# Fitting a minibinder to an archaeal rhodanese domain

The surface our binder covers is a patchwork of short helices, strands and the loops between them, with aromatic and aliphatic side chains set among charged ones. It belongs to a rhodanese domain-containing protein (TST, MPST, sseA) from Nitrososphaerota.

The target's sequence: MLEYLSHPHVSMLDGGMTKWKNEGLAWNTIPVNNKPTNFSGTPNPKILVGFQYVLDNLNKVTILDVRSKEEFSGDLIRAARGGHIPTAINIDYAENLSHDGTIKNDEQLSKLYQIPKEKEIVTYCQGAYRAANTFVVLKKLGFSNVKVYLGSWGEWGNKLELPVE

The starting design, an 88-residue minibinder: DESFVERFKRAAREAAARGDAIQLFVADAEEDDISLVVIFYPDGSWEARLNDRYRSREIEVDGDDFILADGRRVTLEELVDYVRERIQ

Backbone model:
């Protein structure tokens, strides 16, 4: 049960992909490894980050836009503004899947993600779904410091004070 | 039978016992417009964020309950139902 979003054959496990499309519900396990510092009076650093964290770290982390090329370029606009977060690179989450809907093997995936394994990566998409799937792929590949900006383009693209590319 | 949220809660306790977090999300995958993400951490704490088309905000957590913007205290199941109503 816990495996159907983190497995190569998501569509084959327990009817998960069909159930997801019909119900909009899913879960997955997040391996917790390489945990950094504890801060007094706050929870341990979270996997989820907000827009201010992204803004403050635009040039310090790898920002990974997992939307389509059309969304990234601004050809498809799904907020007040089109485009992407400055410094972001684009790898559409669909690239994680083979033509038969199974997750590509580690060799194929490593070719997609030519990012140093120790580099901090912040994933985002339009809302939540796609970034969470790529997060799991990156953790599977051994990336040690991956976070998710869940506000994503739906938030960033609508906050007119934030920079766009 | 056991609801999706009850199955999730059981899976969450098992994951925490292994030292893992677990996340639940609610989204319209076709529209990618509204989503809820809930994370249960190994230390027994919850985190939740709601994306509402044009904004993302953290949902206040009190123990195992969630506090909606209007002040209502809801269970995880009620939170999931609330979000699902808005995407249908």
């Amino acid at each position: 049960m816990l495996e159907y979003l983190s497995h190569p054959h998501v569509s084959m496990l327990d009817g998960g992909m069909t159930k997801w499309k019909n119900e909009g519900l899913a879960w997955n396990t997040i391996p917790v490894n390489n945990k950094p510092t504890n801060f007094s009076g706050t929870p341990n650093p979270k996997i989820l980050v907000g827009f201010q964290y992204v803004l403050d770290n635009l040039n310090k982390v790898t920002i990974l836009d997992v939307r389509s090329k059309e969304e990234f370029s601004g050809d498809l606009i799904r907020a007040a503004r089109g485009g992407h977060i400055p410094t972001a690179i684009n790898i559409d989450y669909a690239e994680n899947l083979s033509h038969d809907g199974t997750i590509k093997n580690d060799e194929q995936l490593s070719k997609l993600y030519q990012i140093p394994k120790e580099k901090e990566i912040v994933t985002y998409c339009q809302g939540a779904y796609r970034a969470a799937n790529t997060f799991v792929v990156l953790k599977k590949l051994g990336f040690s410091n991956v976070k998710v900006y869940l506000g994503s383009w739906g938030e960033w693209g609508n906050k007119l004070e934030l920079p766009v590319e | 039978d056991e609801s999706f949220v009850e199955r999730f809660k059981r899976a969450a306790r098992e994951a925490a016992a292994r030292g893992d977090a677990i996340q639940l999300f609610v989204a319209d995958a076709e529209e990618d417009d509204i989503s809820l993400v809930v994370i249960f951490y190994p230390d027994g704490s919850w985190e939740a964020r709601l994306n509402d088309r044009y904004r993302s905000r953290e949902i206040e957590v009190d123990g195992d309950d969630f506090i909606l913007a209007d002040g209502r205290r809801v269970t995880l199941e009620e939170l999931v139902d609330y979000v699902r109503e808005r995407i249908q």

Every structure and every effect on binding described here comes from computation, with nothing measured in a laboratory. Each design mutates the incumbent, meaning the best binder so far, and is judged against it. At the outset, the binder cannot be placed on the target with confidence.

Design 1. We begin with p.Ile22Arg + p.Gln23Gly + p.Phe25Lys, and predicted binding worsens. All three mutations fall in the binder's first strand, where they replace two hydrophobic side chains with positive charges and introduce a flexible glycine. That could weaken the strand, but neither version docks convincingly, so there are no contacts to explain the result. The starting design remains the incumbent.

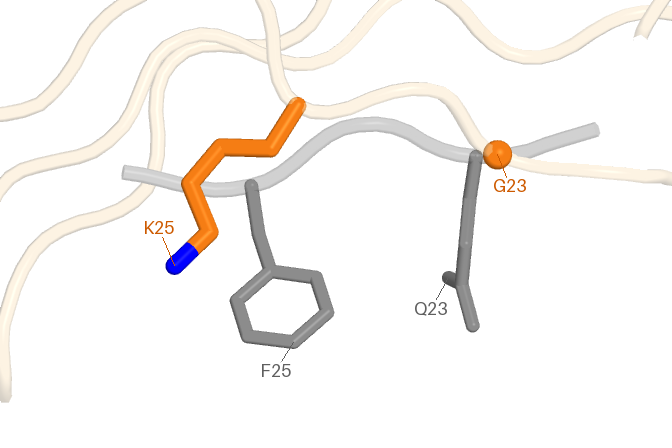
Close-up of p.Phe25Lys + p.Gln23Gly with the old binder laid onto the new pose, old side chains in gray and new in orange; target residues, blue in these views, are too distant to be drawn here. These views use one predicted model apiece and draw its polar contacts as dashes; the text follows the consensus of the predictions, so the two can differ.

Design 2. The computed outcome for p.Ile22Tyr + p.Phe25Arg + p.Ala27His, set against the incumbent, is a loss. The same strand again becomes more polar, and again no reliable pose emerges. Both designs so far put a positive charge in place of the binder's Phe25, which hints that the ring is useful, though neither tests it alone.

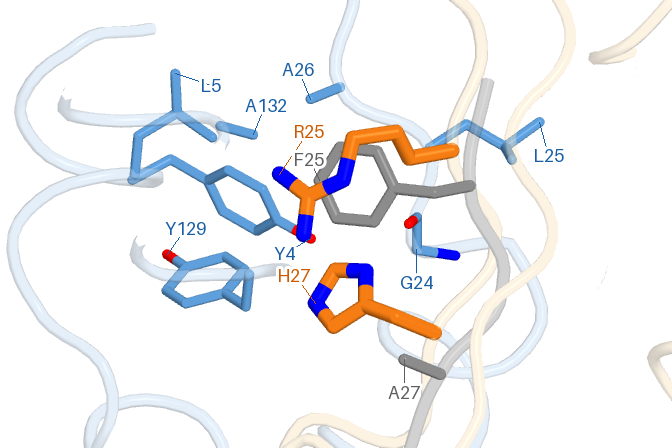
Close-up of p.Phe25Arg + p.Ala27His with target residues including Leu25, Ala26, Tyr129 and Ala132.

Design 3. After p.Tyr54Ser, the predicted affinity for the target is higher. The binder now has a credible pose, in which Ser54, on a loop, forms a hydrogen bond to the backbone of the target's Gly154. Glycine leaves its backbone accessible, and a short hydroxyl side chain can plausibly settle there where a bulky tyrosine cannot. This becomes the incumbent, and Ser54 is carried forward.

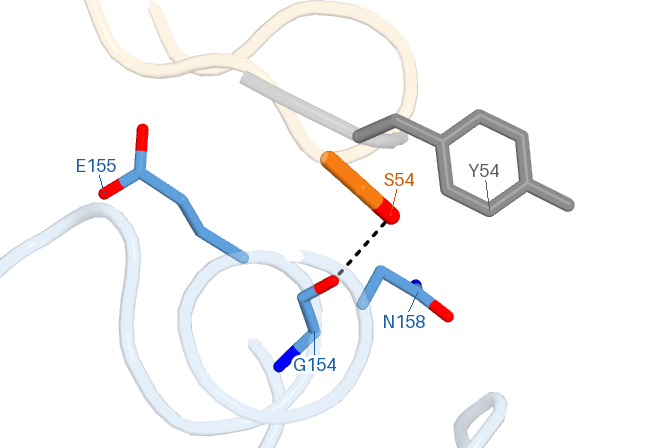
Close-up of p.Tyr54Ser with the target's Gly154, Glu155 and Asn158.

Design 4. Should p.Ala11Glu be made, recognition of the target is expected to deteriorate. Ala11, in the binder's first helix, rests against the target's Trp27, and with glutamate there the pose becomes uncertain. A methyl group sits comfortably on an indole ring, whereas a longer, charged side chain probably crowds it and is costly to shield from water. Alanine stays.

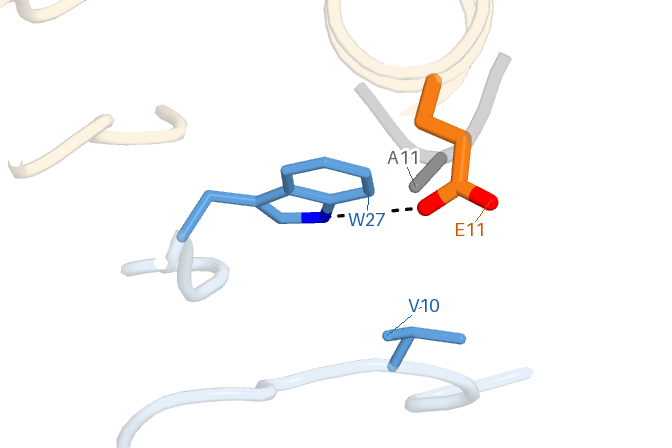
Close-up of p.Ala11Glu with the target's Val10 and Trp27.

Design 5. Under p.Asp32Glu, modelled binding is essentially unaffected. The binder's loop residue Asp32 only grazes the target's Arg78, Gln126 and Gly127. Glutamate reaches further, packing against Gln126 and Gly127, hydrogen bonding to the backbone of Gly127 and Ala128, and forming a salt bridge with Arg130. Meanwhile, the binder's Asp20 loses its hydrogen bond to the backbone of the target's Val32. That loss, or the cost of stripping water from charged groups, may cancel the gains. The incumbent keeps its aspartate.

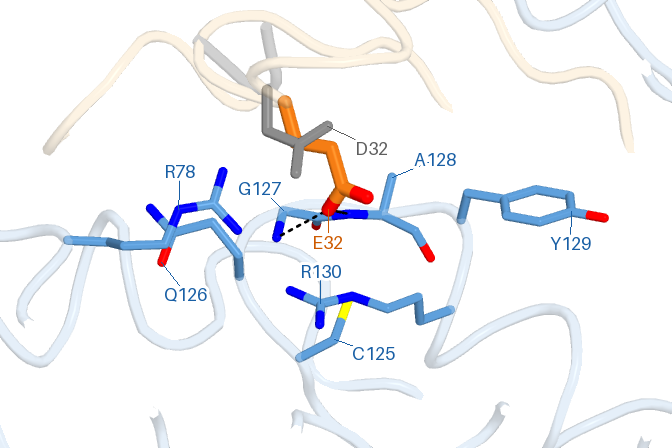
Close-up of p.Asp32Glu with target residues including Arg78, Gln126, Gly127, Ala128 and Arg130.

Design 6. Next comes p.Arg55Glu, and predicted binding holds. Position 55, in the binder's fourth strand, makes only glancing contact with the target's Glu155, whichever residue occupies it. Reversing a charge beside a glutamate sounds drastic, but the pair is probably too loosely associated and too exposed to water for it to matter. The incumbent is unchanged.

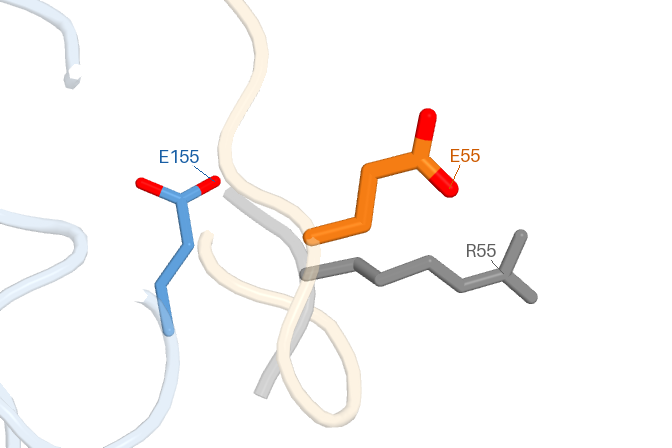
Close-up of p.Arg55Glu with the target's Glu155.

Design 7. For p.Arg7Val + p.Asp20Leu + p.Gln23Met, the computed outcome relative to the incumbent is a loss. The binder's Arg7, on the first helix, lies against the target's Trp27, though close to the like charge of Lys19. Its loop residue Asp20 hydrogen bonds to the target's Val32 backbone. Its Gln23 pairs backbone to backbone with the target's Asn28, makes a further hydrogen bond to it, and packs against Asn28 and Ile30. With all three made hydrophobic, no dependable pose remains, and the blame cannot be assigned to any one mutation. None is kept.

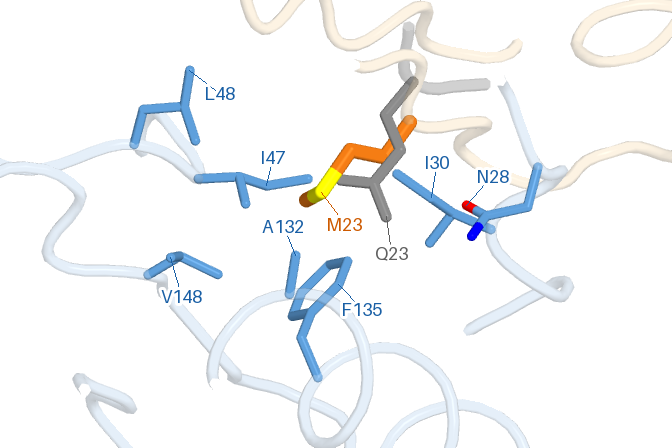
Close-up of p.Gln23Met, the variant laid onto the earlier design's pose, with target residues including Asn28, Ile30 and Phe135.

Design 8. After p.Gln23Ser, the predicted affinity is about the same. Serine gives up glutamine's side-chain hydrogen bond to the target's Asn28 and its packing on Asn28 and Ile30, but the backbone pairing with Asn28 survives. This suggests that the main chain does the essential work here, joining the binder's first strand to a strand of the target. Gln23 stays in the incumbent.

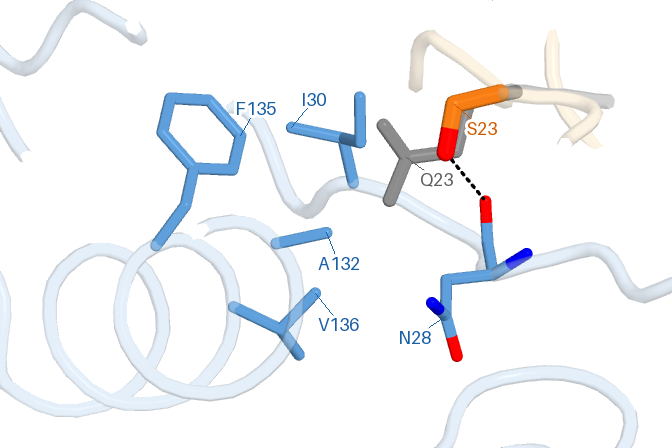
Close-up of p.Gln23Ser with target residues including Asn28, Ile30 and Phe135.

Design 9. Should p.Ala11Tyr be made, modelled recognition of the target will deteriorate. An aromatic ring might seem a natural partner for the target's Trp27, yet replacing the alanine that touches it leaves the binder without a trustworthy pose. Glutamate and tyrosine differ in chemistry but are both much larger than alanine, so lack of room is the simplest inference. Ala11 is retained.

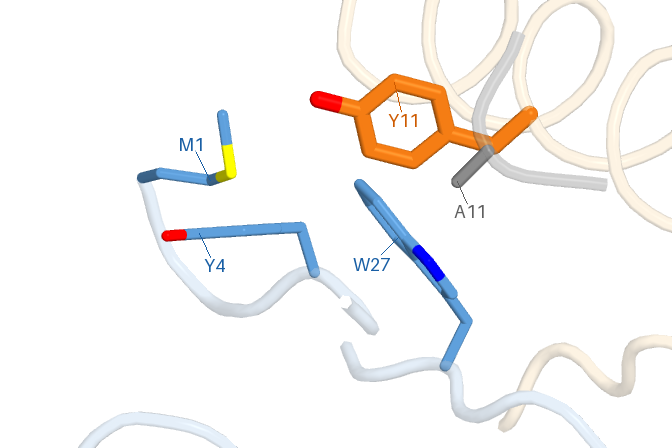
Close-up of p.Ala11Tyr with the target's Met1, Tyr4 and Trp27.

Design 10. Under p.Ala29Asn, predicted binding is little changed. Ala29, in a binder loop, packs against the target's Trp20, which the more polar asparagine only brushes. The binder also loses the hydrogen bond from Asp20 to the target's Val32 and the packing of Ala21 on the target's Ile30. These contacts appear to be dispensable, but the mutation brings no advantage and is not adopted.

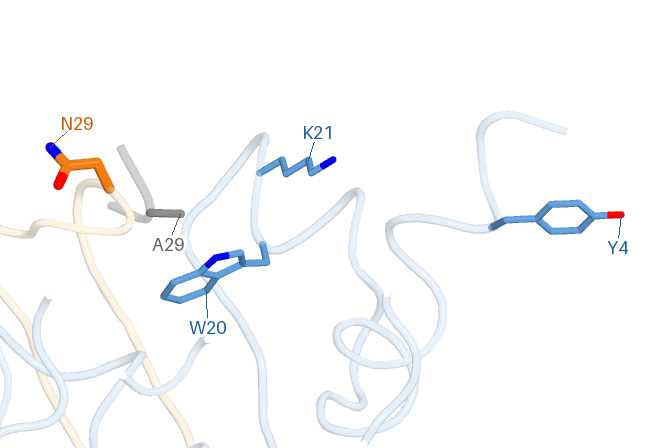
Close-up of p.Ala29Asn with the target's Tyr4, Trp20 and Lys21.

Design 11. The mutation here is p.Ala48Trp, and predicted binding worsens sharply. Ala48, in the binder's third strand, has no consistent contact with the target, yet tryptophan there leaves the pose unresolved. Side chains alternate sides along a strand, and the neighboring Arg49 faces the target, so position 48 probably points into the binder's own core. A large ring could disrupt the fold from there. The incumbent stands.

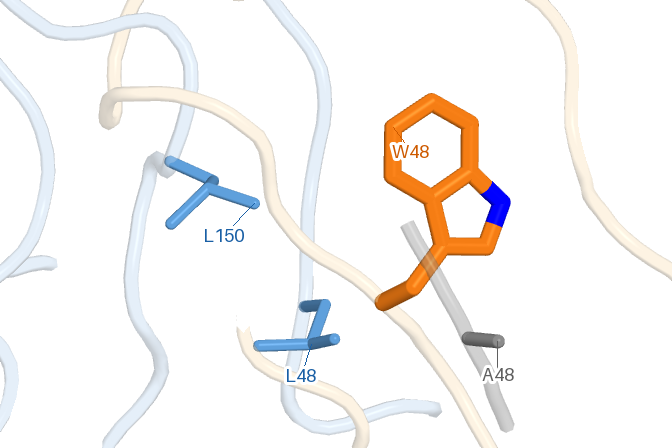
Close-up of p.Ala48Trp, the variant laid onto the earlier design's pose, with the target's Leu48 and Leu150.

Design 12. Measured against the incumbent in the model, p.Gln23Leu + p.Arg55Gly + p.Arg84Leu is a wash for predicted binding. Leu23 keeps the backbone pairing with the target's Asn28 and the packing on Ile30, but loses glutamine's side-chain contacts with Asn28. Gly55 stays at the fringe of the target's Glu155. In the binder's second helix, Leu84 still touches the target's Leu25 but cannot reproduce arginine's hydrogen bond to the Glu23 backbone. The binder's Arg7 also comes off the target's Trp27. Gains and losses could be masking each other, and the set is not kept.

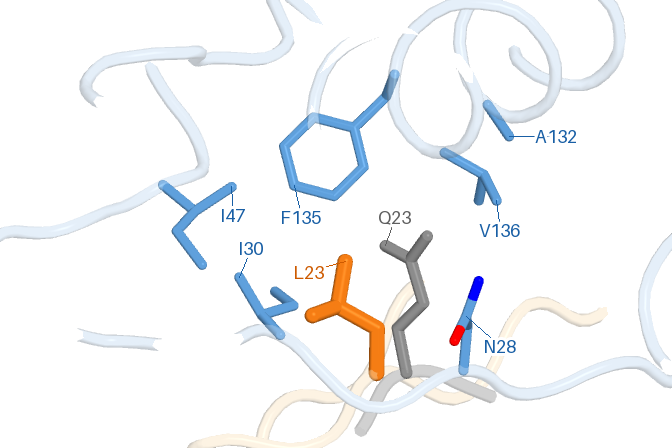
Close-up of p.Gln23Leu with target residues including Asn28, Ile30 and Phe135.

Design 13. After p.Phe4Arg + p.Gln23Tyr + p.Arg49Trp, the computed affinity is about level. Phe4, on the binder's first helix, touches the target's Lys19, Leu25, Ala26 and Trp27; arginine keeps Leu25 and adds a salt bridge with Glu23. Tyr23 preserves the strand pairing and extends to the target's Phe135 and Val136. Trp49 spreads over the target's Leu48 and Gly50, beyond the Leu150 that arginine already reaches. The binder's Ser56 gains a hydrogen bond to the target's Glu155, but its Asp20, Ala21 and Phe25 lose contacts with Val32, Ile30 and Ala26 respectively. The interface seems rearranged more than improved, and the incumbent stays.

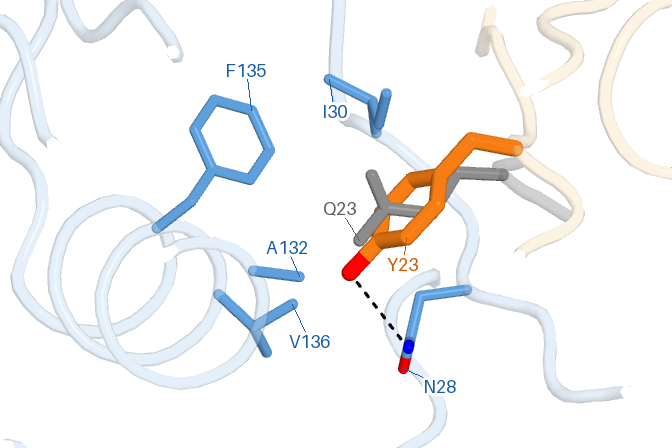
Close-up of p.Gln23Tyr with target residues including Asn28, Ile30, Phe135 and Val136.

Design 14. Should p.Ser54Pro be made, recognition is predicted to deteriorate. Serine's hydrogen bond to the target's Gly154 backbone is gone, and so is any confidence in the pose. Proline has no hydrogen to donate and constrains the loop. Together with the tyrosine result, this suggests that the position needs a residue that is both small and able to hydrogen bond. Ser54 remains.

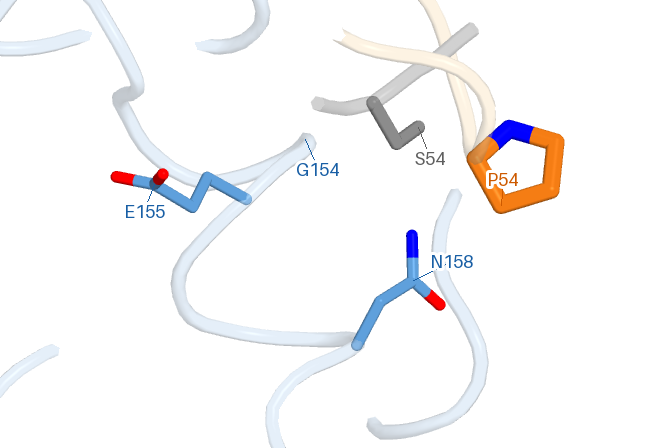
Close-up of p.Ser54Pro with the target's Gly154, Glu155 and Asn158.

Design 15. Under p.Phe4Pro + p.Ile34Val + p.Val37Met, predicted binding is far better. Pro4, near the start of the helix where proline is readily tolerated, trades phenylalanine's broad footprint for contact with the target's Trp20 and Leu25. In the second strand, position 34 makes no lasting target contact before or after. Met37 keeps valine's packing on the target's Leu48 and Leu150 and also reaches Ala132, as suits a flexible side chain on a hydrophobic patch. Elsewhere, the binder's Arg7 leaves the like charge of Lys19 and meets Trp20, its Leu24 gains Trp27, and its Phe25 exchanges Trp20 for Ala128, while Gln23 loses its side-chain hydrogen bond to Asn28. Closer hydrophobic packing and less repulsion are plausible causes, but no mutation can be credited alone. All three enter the new incumbent.

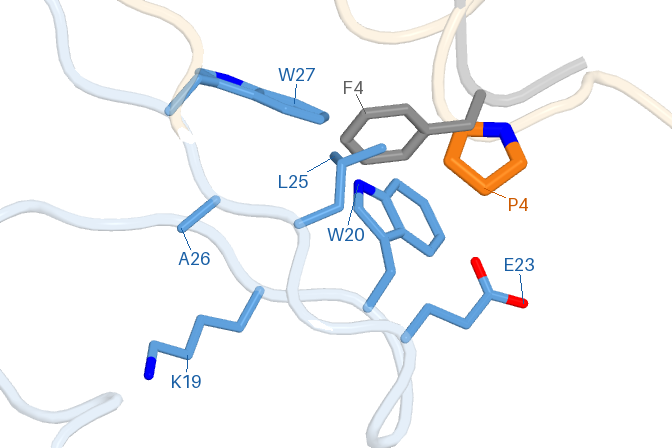
Close-up of p.Phe4Pro with target residues including Lys19, Trp20, Leu25 and Trp27.

Design 16. We now have p.Gln23Leu on its own, and predicted binding improves. The backbone pairing with the target's Asn28 persists, while the side chain exchanges packing on Asn28 and Ile30 for contact with Phe135. The pose shifts: the binder's Ala29 meets the target's Lys21, Asp32 hydrogen bonds to the Ala128 backbone and Met37 packs on Ala128, while Pro4 and Arg7 leave Trp20. With glutamine's side-chain hydrogen bond already gone, leucine may have little to lose and a nonpolar partner to gain. The same mutation was part of the neutral Design 12, so its value seems to depend on its surroundings. Leu23 is kept.

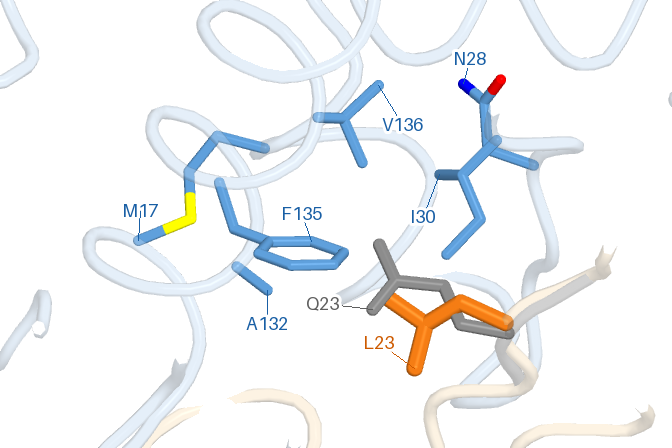
Close-up of p.Gln23Leu with target residues including Asn28, Ile30, Phe135 and Val136.

The best design overall is Design 16, which carries p.Phe4Pro + p.Gln23Leu + p.Ile34Val + p.Val37Met + p.Tyr54Ser. It has a confidently modelled interface and is predicted to bind far better than the starting design.

Its sequence: DESPVERFKRAAREAAARGDAILLFVADAEEDDVSLMVIFYPDGSWEARLNDRSRSREIEVDGDDFILADGRRVTLEELVDYVRERIQ

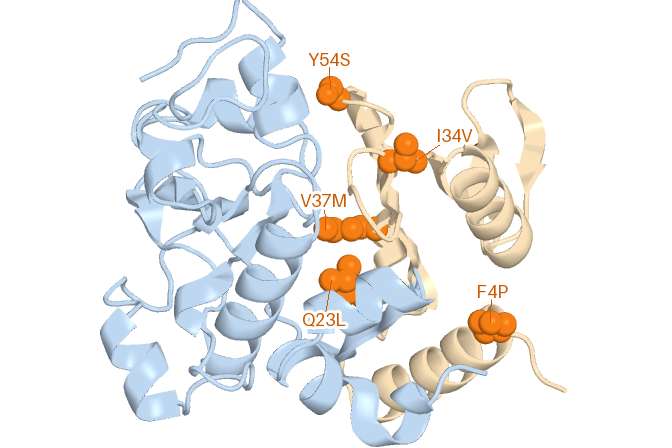
The whole final complex, with the target in pale blue, the binder in pale orange and the side chains that differ from the start as orange spheres.

What does this target want from a binder? The predictions favor a strand that pairs with its own, with binder residues 21, 23 and 25 hydrogen bonding through their backbones to the target's Ile30, Asn28 and Ala26. Hydrophobic side chains cover the surface alongside: the binder's Leu23 on Phe135, Phe25 on Trp20, Ala128 and Tyr129, and Phe8, Ile22 and Leu24 around Trp27. Position 11 also touches Trp27 and does best as a small alanine.

The favored design covers a further hydrophobic patch, around the target's Ile47, Leu48 and Leu150, with Met37, Ile39 and Tyr41. Met37 arrived together with Pro4 and Val34, so its own contribution is uncertain. Polar binder residues secure exposed target backbone: Ser54 at Gly154, Asp32 at Ala128 and Tyr129, and Glu47 and Arg49 along Ile47 to Val49. Of these, the small hydrogen-bonding side chain at 54 has the clearest support.

The predictions argue against larger side chains at binder positions 11 and 48, against tyrosine or proline at 54 and, more tentatively, against loading the first strand with positive charge. They show little reward for adjusting the periphery, where a new salt bridge at 32 and a reversed charge at 55 each leave computed binding about where it was.